# Designing a minibinder against an EthD family reductase

The target is an EthD family reductase from Shimazuella.

Target sequence: MVKVQGLYKNVVDLDEFEDYYTKVIIPKVLSVPGVLKMEYTTLYHATSEQPEGLSNIHVLTETYFDSMEEMRRILSSEEGVAITKLITALADEEELVQIHSYIAQEKVIYAPKWIERKTEGEIIEIIDLDNLDLR

Starting binder: DDDDDDDEGRGSRSFIGRFMRRYSKLQLRELREMAEDGASRAELSRFIDTFVKTARDIAEGLGNEPYKPELAEIFKEALEKMRAIAAAR

The two are predicted to dock like this:
């Protein structure tokens, strides 16, 4: 599973940005066949100790795809290009919002102790890394 | 003459309105570049149809919120300019 991450910097009005993004961008992205889900994360308390260029990052968005191949196919589609143009307009030199994009591949590793604490109310099946033989 | 706006009277525009004004400006610029590069009237009209659909999707997504009159004005101005470019070929 792969995802495209968007980090949004210098968001002047977080409430209006969230309103726009969740009411316009997310529905358009989720309407594209092959997009698995999106996550919208608000980041707080950025510090002055951040590396130069990473201060003032307030929003992280993540769009999930089944594979790198699916991601490329969808992003190059007519719908994907149209959505990218809407997002890119946020990043123009007029400096309303700056966007940094990444392609990420995640690896999920659960603690065994979590399974013992959660099985009283929910059952979560987690593959133990020591048993996977991942060579 | 000069005008600038003394102050705009409105003080500040909505954040969403500023985004949509930028989006519309970028789309209008792209259409002008297509026309300068020799795109046919049919090609320009298809671009304009896509812009109209996108503008409608944005307005429907935001509903009847306070932004809607501002957005309608922004999109109308851009659309009028786009149609003039396509008509002139």
């Amino acid at each position: 599973m792969v995802k495209v991450q968007g980090l949004y910097k210098n968001v002047v009005d977080l409430d209006e940005f969230e309103d726009y993004y969740t009411k316009v961008i997310i529905p358009k992205v989720l309407s594209v066949p092959g997009v698995l889900k999106m996550e919208y994360t608000t980041l707080y308390h950025a510090t002055s100790e951040q590396p130069e260029g990473l201060s003032n990052i307030h929003v992280l968005t993540e769009t999930y795809f089944d594979s790198m191949e699916e991601m490329r196919r969808i992003l190059s589609s007519e719908e994907g290009v149209a959505i990218t143009k809407l997002i890119t307009a946020l990043a123009d030199e007029e400096e309303l919002v700056q966007i940094h994009s990444y392609i990420a591949q995640e690896k999920v590793i659960y603690a065994p102790k979590w399974i013992e604490r959660k099985t009283e109310g929910e059952i979560i099946e987690i593959i133990d890394l020591d048993n996977l033989d991942l060579r | 003459d000069d005008d600038d706006d003394d102050d705009e009277g409105r003080g500040s525009r909505s954040f969403i309105g500023r985004f949509m004004r930028r989006y519309s400006k970028l789309q209008l610029r792209e259409l002008r570049e297509m026309a300068e590069d020799g795109a046919s009237r049919a090609e320009l009209s298809r671009f304009i149809d896509t812009f109209v659909k996108t503008a409608r999707d944005i307005a429907e997504g935001l509903g009847n919120e306070p932004y809607k009159p501002e957005l309608a004005e922004i999109f109308k101005e851009a659309l009028e300019k786009m149609r003039a470019i396509a008509a002139a070929r």

All structures and binding outcomes here are computed predictions, not laboratory measurements.

## Ser14 to Gln, Phe15 to Leu, Phe19 to Tyr, Leu26 to Val

What happens when these residues in and just before the binder's first helix change together? The design is a poorer predicted binder than the start, which stays. Originally, Phe15 lies against the target's Val11, Asp13, Glu16 and Phe17, and Phe19 against its Phe17, Tyr20, Leu90, Leu96 and Val97. The variant cannot be placed reliably. Disturbing both rings on this largely hydrophobic patch may be responsible, but no substitution is isolated.

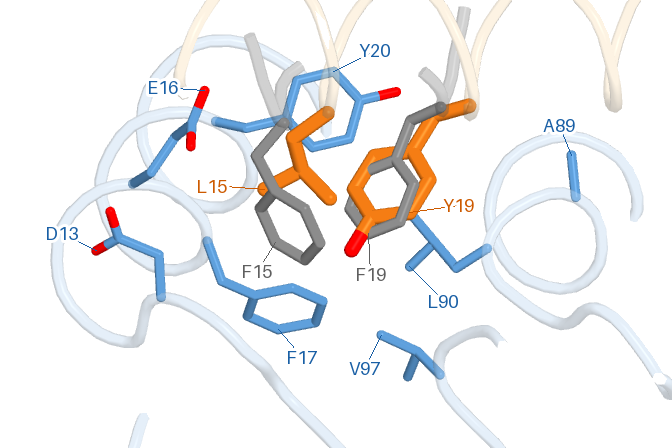
Phe19 to Tyr and Phe15 to Leu near the target's Phe17, Tyr20 and Leu90, with old side chains gray, new ones orange and target residues blue. In every panel, a dashed line is a polar contact in that particular model; the text counts only contacts that most of the models share.

## Phe15 to Leu, Ala87 to Gly

How does this pair fare? Predicted binding is about level, so the start is retained. Leu15 keeps the backbone hydrogen bond to the target's Glu16 and still meets its Phe17, though no longer its Val11 or Asp13. Position 87, in the binder's third helix, has no lasting target contact. A smaller hydrophobic residue seems adequate at 15 here.

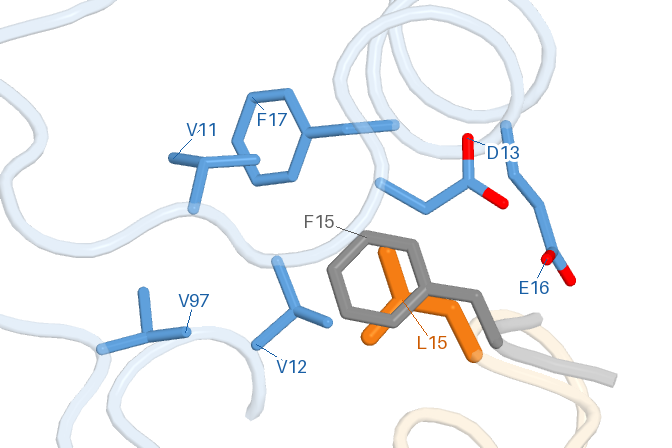
Phe15 to Leu beside the target's Asp13, Glu16 and Phe17.

## Phe19 to Ile, Tyr23 to Ser, Ile58 to His, Gly61 to Thr

What comes of altering the first and second helices at once? The result is a poorer predicted binder, and it is dropped. Besides Phe19, it replaces Tyr23, which covers the target's Leu86 and Ala89, and Ile58, which meets its Val24. No dependable binding arrangement emerges, plausibly because so much hydrophobic contact is altered together.

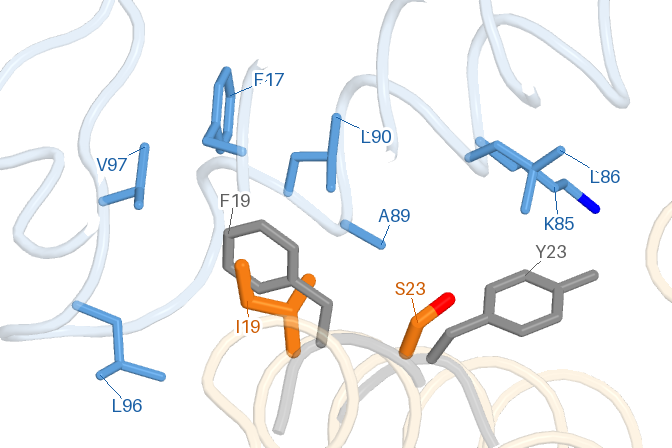
Phe19 to Ile and Tyr23 to Ser near the target's Leu86, Ala89 and Leu90.

## Arg18 to Phe, Phe19 to Leu, Leu26 to Phe, Gly61 to Ser

Does rearranging the binder's aromatic residues matter? Predicted binding hardly moves, and the start stays. Phe18 and Phe26 meet the target's Leu96 and Ala89, as their predecessors did, while Ser61 only grazes the target. Leu19 retains just the target's Leu90, suggesting that the broad reach of Phe19 is dispensable or is compensated here.

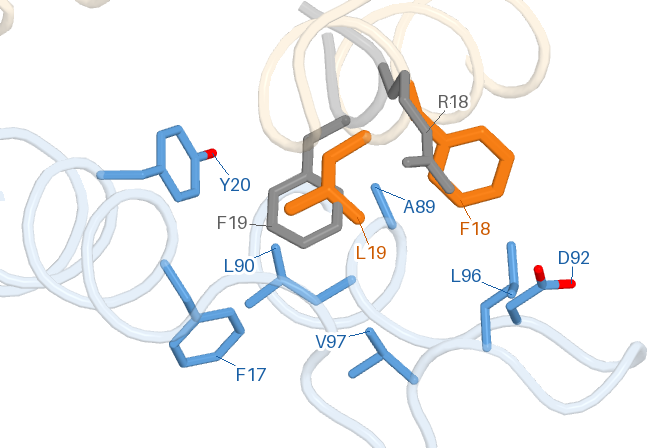
Phe19 to Leu and Arg18 to Phe near the target's Tyr20, Leu90 and Leu96.

## Thr50 to Ile, Glu65 to Arg

What do a hydrophobic substitution in the second helix and a charge reversal in the following loop do? They give a better predicted binder, now the best design so far. Ile50 reaches the target's Glu78, where threonine had no lasting contact, and the binder's Arg46 gains a salt bridge to that glutamate. Arg65 trades a salt bridge with the target's Lys23 for one with its Asp19. The new contacts apparently outweigh having a positive charge near that lysine, though the credit cannot be divided.

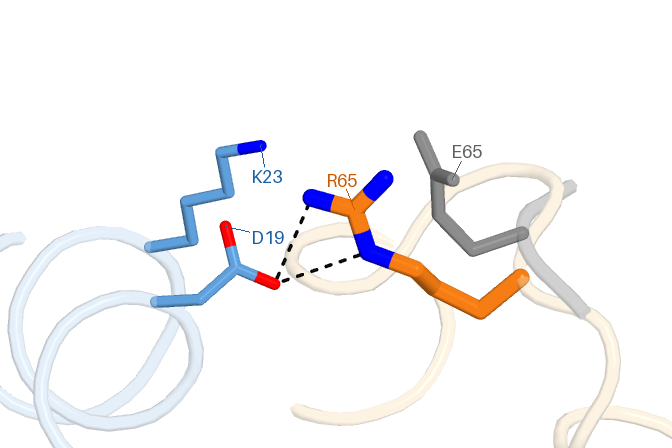
Glu65 to Arg beside the target's Asp19 and Lys23.

## Thr54 to Trp

How does tryptophan fare in the second helix? It makes a far poorer predicted binder and is discarded. Thr54 sits against the target's Lys28 and Leu86, whereas the variant has no reliable placement. The large ring probably lacks room between the helix and the target.

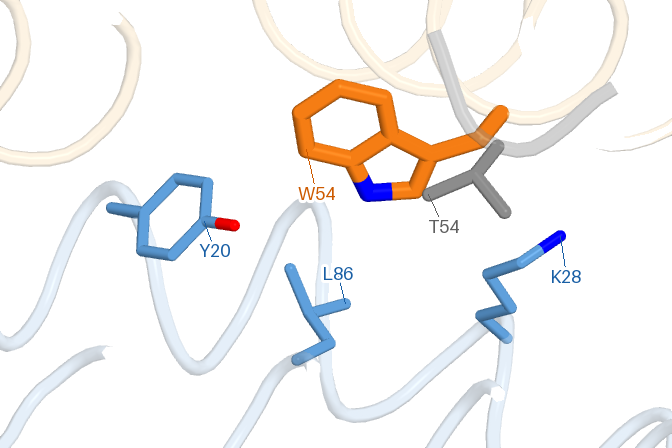
Thr54 to Trp near the target's Tyr20, Lys28 and Leu86.

## Phe19 to Gln

What is the effect of a polar side chain at 19? Predicted binding is essentially unchanged, so phenylalanine stays. Gln19 keeps contact with the target's Tyr20 and Leu90 but gives up its Leu86 and Ala89. Meanwhile the binder's Phe15 reaches the target's Tyr20, and Arg22 hydrogen-bonds to the backbone of the target's Ala89, perhaps compensating.

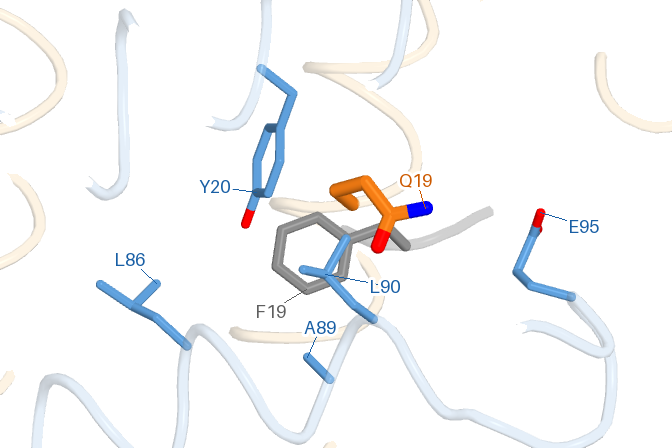
Phe19 to Gln among the target's Tyr20, Leu86, Ala89 and Leu90.

## Gln27 to Asp, Asp57 to Trp

What follows from adding one acid and removing another? The predicted binder is much poorer, with no trustworthy placement, and is set aside. Gln27 only brushes the target's Lys85, but Asp57 forms a salt bridge with its Lys28. Replacing that charge with a bulky ring is the likelier cause, although neither substitution is tried alone.

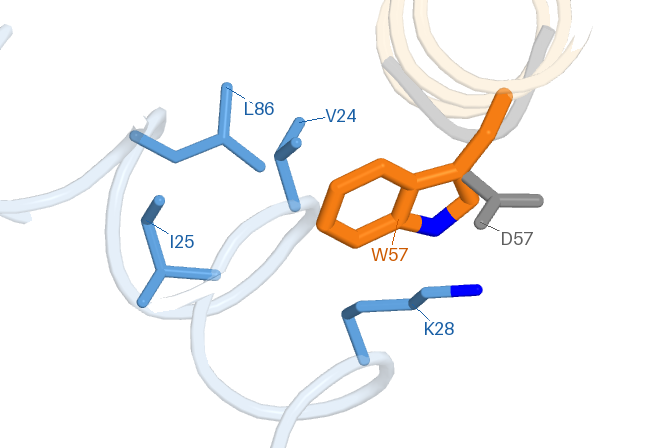
Asp57 to Trp near the target's Val24, Lys28 and Leu86.

## Arg22 to Val, Leu26 to Asn

How do these neighbors on the first helix affect the design? Together they yield a better predicted binder, and both are carried forward. Arg22 had hydrogen-bonded to the backbone of the target's Ala91; Val22 instead rests on its Ala89. Leu26 scarcely reached the target, while Asn26 hydrogen-bonds to its Asp92. The pair plausibly matches a surface where a small hydrophobic spot adjoins an acidic loop.

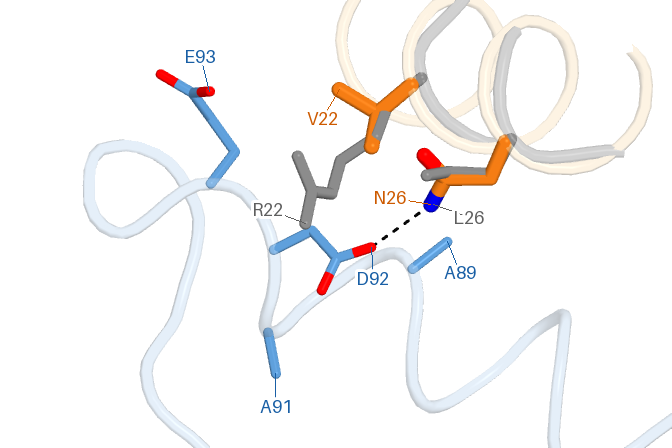
Arg22 to Val and Leu26 to Asn near the target's Ala89, Ala91 and Asp92.

## Phe19 to His

What does histidine do at 19? It makes a better predicted binder and joins the best design so far. His19 preserves phenylalanine's contacts with the target's Tyr20, Leu86, Ala89 and Leu90, and adds hydrogen bonds to that tyrosine and to the backbone of Leu86. Since polar glutamine brought no gain, the advantage probably lies in combining a flat ring with well-placed hydrogen-bonding atoms.

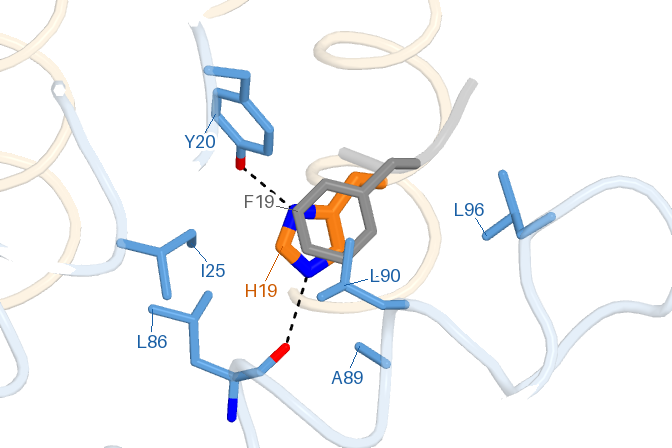
Phe19 to His among the target's Tyr20, Leu86, Ala89 and Leu90.

## Glu30 to Asp, Arg46 to Gln

What if one charged side chain is shortened and another neutralized? A poorer predicted binder results, and neither substitution is kept. Asp30 maintains the salt bridge to the target's Lys85. Gln46 replaces the salt bridge to its Glu78 with a hydrogen bond, and the binder's Phe15 loses the target's Leu96. The missing charge pair is a plausible, unproven cause.

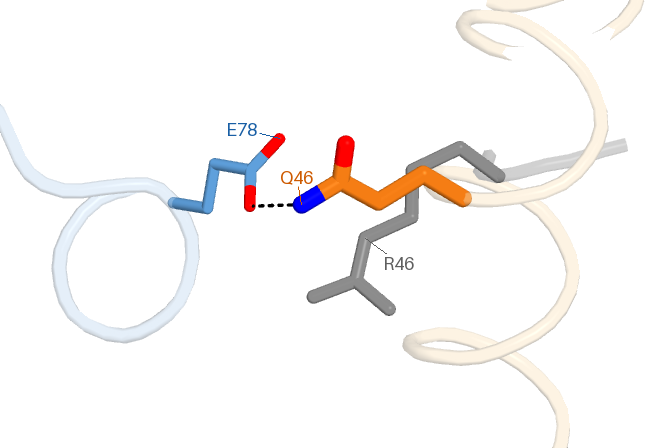
Arg46 to Gln beside the target's Glu78.

## Arg13 to Asn, Gln27 to Glu, Glu36 to Ala, Ile58 to Val

How does this scattered set perform? It is a better predicted binder, and the whole set is carried forward. Glu27 turns a glancing contact with the target's Lys85 into a salt bridge, and the binder's Arg18 gains one with the target's Glu94. Val58 keeps the target's Val24 but loses its Leu86, while positions 13 and 36 make no lasting contact. Better charge pairing may explain the gain, but no substitution can be singled out.

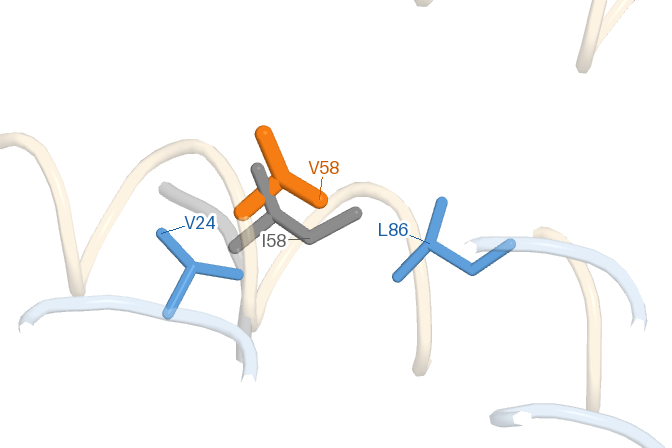
Ile58 to Val near the target's Val24 and Leu86.

## Ser12 to Glu, Ile16 to Val

What do these substitutions around the start of the first helix bring? The design is a poorer predicted binder and is not adopted. Val16 meets the target's Tyr20 as isoleucine did, and position 12 stays out of steady contact. The cost may be indirect: the binder's Arg18 loses the target's Glu94, and Phe15 loses its Glu16.

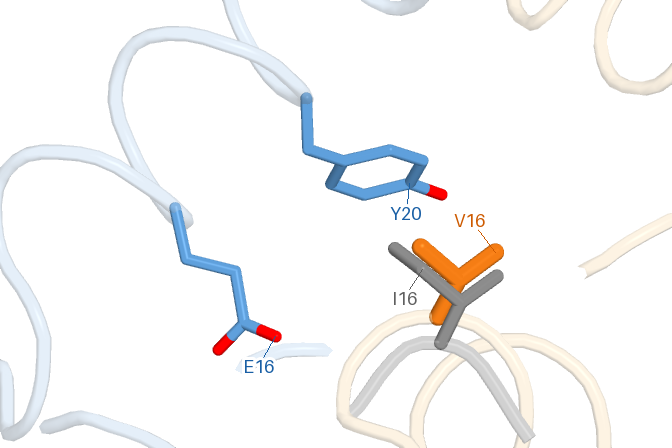
Ile16 to Val near the target's Glu16 and Tyr20.

## Asp3 to Thr

Does a substitution in the binder's acidic tail register? This one gives a poorer predicted binder, so aspartate stays. Neither residue holds a contact with the target, yet the binder's Arg18 and Val22 lose the target's Glu94 and Glu93, respectively. The contacts do not explain how the tail causes this.

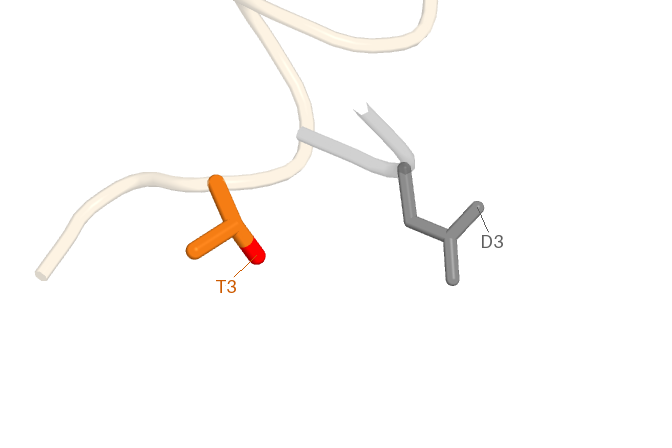
Asp3 to Thr, with the old binder laid onto the new pose and no target residue close enough to draw.

## Arg18 to Phe, Gly61 to Ile

What happens with a hydrophobic residue added to each contacting helix? The design is a far poorer predicted binder and is dropped. Phe18 gives up the salt bridge with the target's Glu94 and lies against its Asp92 and Glu95. Ile61 presses on the target's Val24, which glycine only skimmed, and the binder shifts position. Phe18 was tolerated earlier, before that salt bridge existed, so the lost pairing, crowding at 61, or both may be responsible.

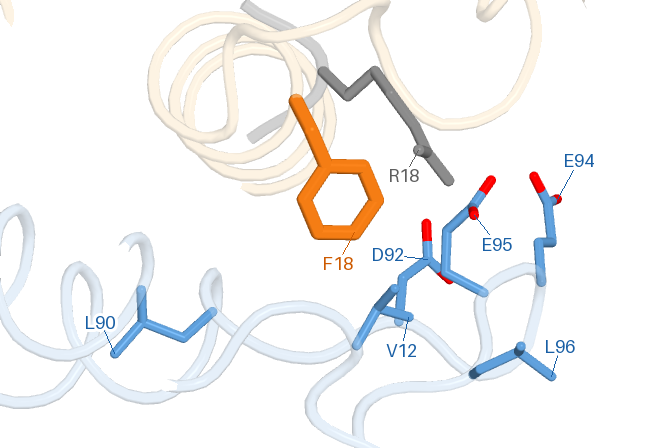
Arg18 to Phe near the target's Asp92, Glu94, Glu95 and Leu96.

## Tyr23 to Ile, Arg46 to Gly

How does the design respond to smaller side chains here? It becomes a much poorer predicted binder, and both originals stay. Tyr23 spans the target's Lys85 and Leu86, whereas Ile23 meets its Leu86 and Ala89. Gly46 abandons the salt bridge with the target's Glu78 and may also loosen the binder's helix. Either substitution could contribute.

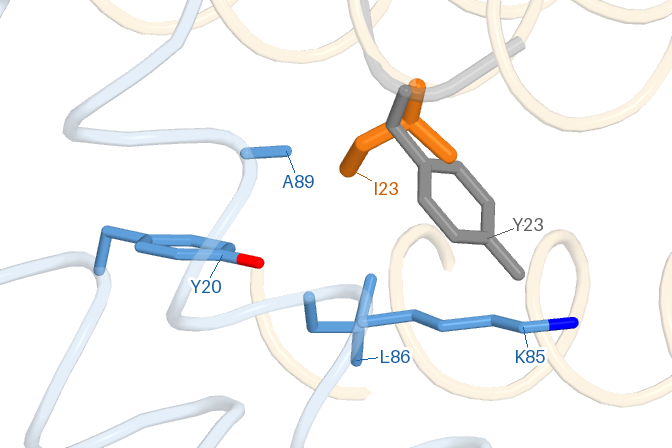
Tyr23 to Ile near the target's Lys85, Leu86 and Ala89.

## Phe15 to Leu, Lys68 to Ala

How does leucine at 15 fare in this setting? The pair makes a poorer predicted binder and is rejected. Leu15 gains the target's Tyr20 but loses its Asp13, Leu90 and Leu96, and the binder's Arg18 loses its salt bridge. Position 68 has no lasting contact. Leucine may cost more than before because Phe15 now reaches the target's leucines, though an effect of Ala68 cannot be excluded.

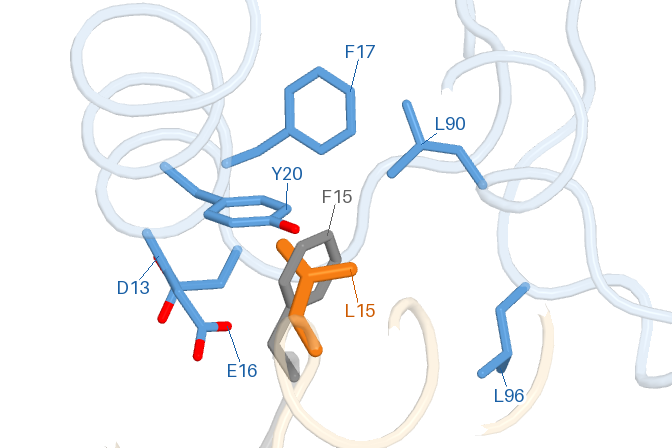
Phe15 to Leu near the target's Phe17, Tyr20, Leu90 and Leu96.

## Phe15 to Trp, Glu27 to His

What about a larger ring at 15, with histidine at 27? Predicted binding is poorer, so neither is kept. Trp15 hydrogen-bonds to the target's Glu16 but, like leucine, misses its Leu90 and Leu96. His27 forfeits the salt bridge with the target's Lys85, and the binder's Arg18 loses the one with its Glu94. These losses probably outweigh the new hydrogen bond.

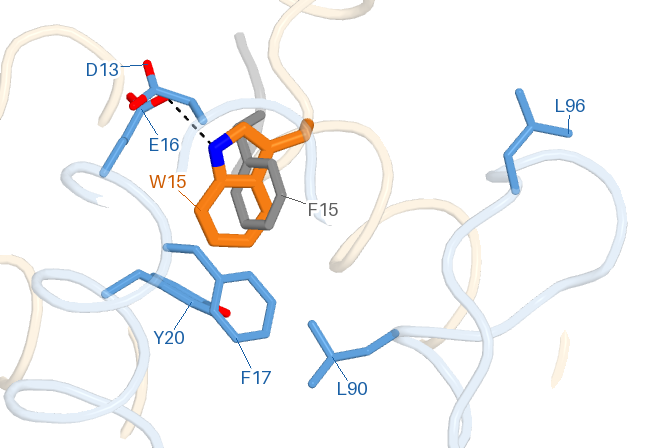
Phe15 to Trp near the target's Glu16, Phe17, Leu90 and Leu96.

## Glu60 to Asp

Does shortening this acid in the second helix matter? The design is about as good a predicted binder, and glutamate stays. Neither side chain holds a target contact and the charge is conserved, which fits the lack of change.

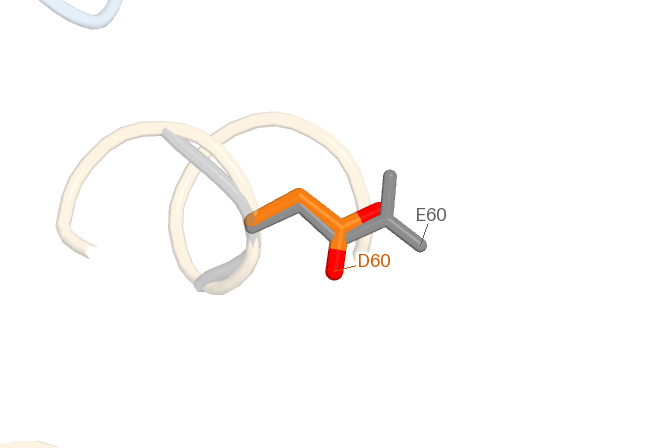
Glu60 to Asp, with no target residue close enough to draw.

## What this target wants from a binder

The best design overall is the one that introduced Asn13, Glu27, Ala36 and Val58, on top of Ile50, Arg65, Val22, Asn26 and His19. It is a far better predicted binder than the start, with a confidently modelled interface.

Final binder: DDDDDDDEGRGSNSFIGRHMRVYSKNELRELREMAADGASRAELSRFIDIFVKTARDVAEGLGNRPYKPELAEIFKEALEKMRAIAAAR

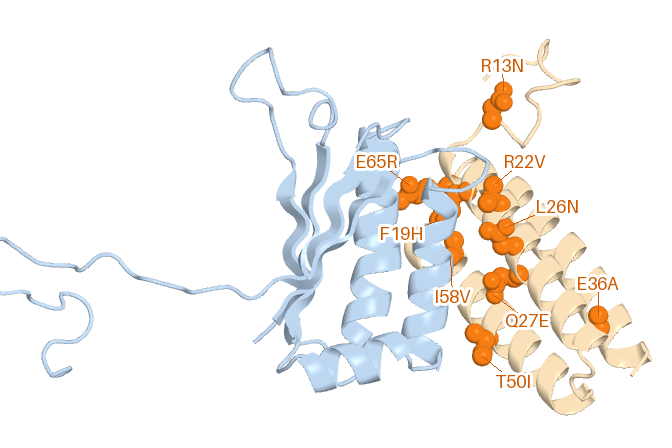
The final complex, with the target pale blue, the binder pale orange and side chains that differ from the start as orange spheres.

The predictions favor a closely fitted, largely hydrophobic center. On the binder's first helix, that means phenylalanine at 15 against the target's Phe17, Leu90 and Leu96, and histidine at 19 hydrogen-bonding to its Tyr20 and Leu86 backbone. His19 is the only gain traced to a single substitution. Compact Val22 suits the target's Ala89, and Tyr23 covers its Lys85 and Leu86. On the second helix, modest side chains at 54 and 58 meet the target's Leu86 and Val24, while Ile50 reaches its Glu78.

Around this center, the predictions favor complementary charges. Binder arginines at 18, 46 and 65 pair with the target's Glu94, Glu78 and Asp19. Binder acids at 27 and 30 pair with its Lys85, and one at 57 with its Lys28. Asn26 offers a hydrogen bond to its Asp92.

The predictions disfavor tryptophan at 54 most clearly. With less certainty, since the substitutions came in groups, they argue against bulk at 57 or 61, shrinking Tyr23, replacing Phe15 in the finished interface, and removing the charges at 18, 27, 46 or 57.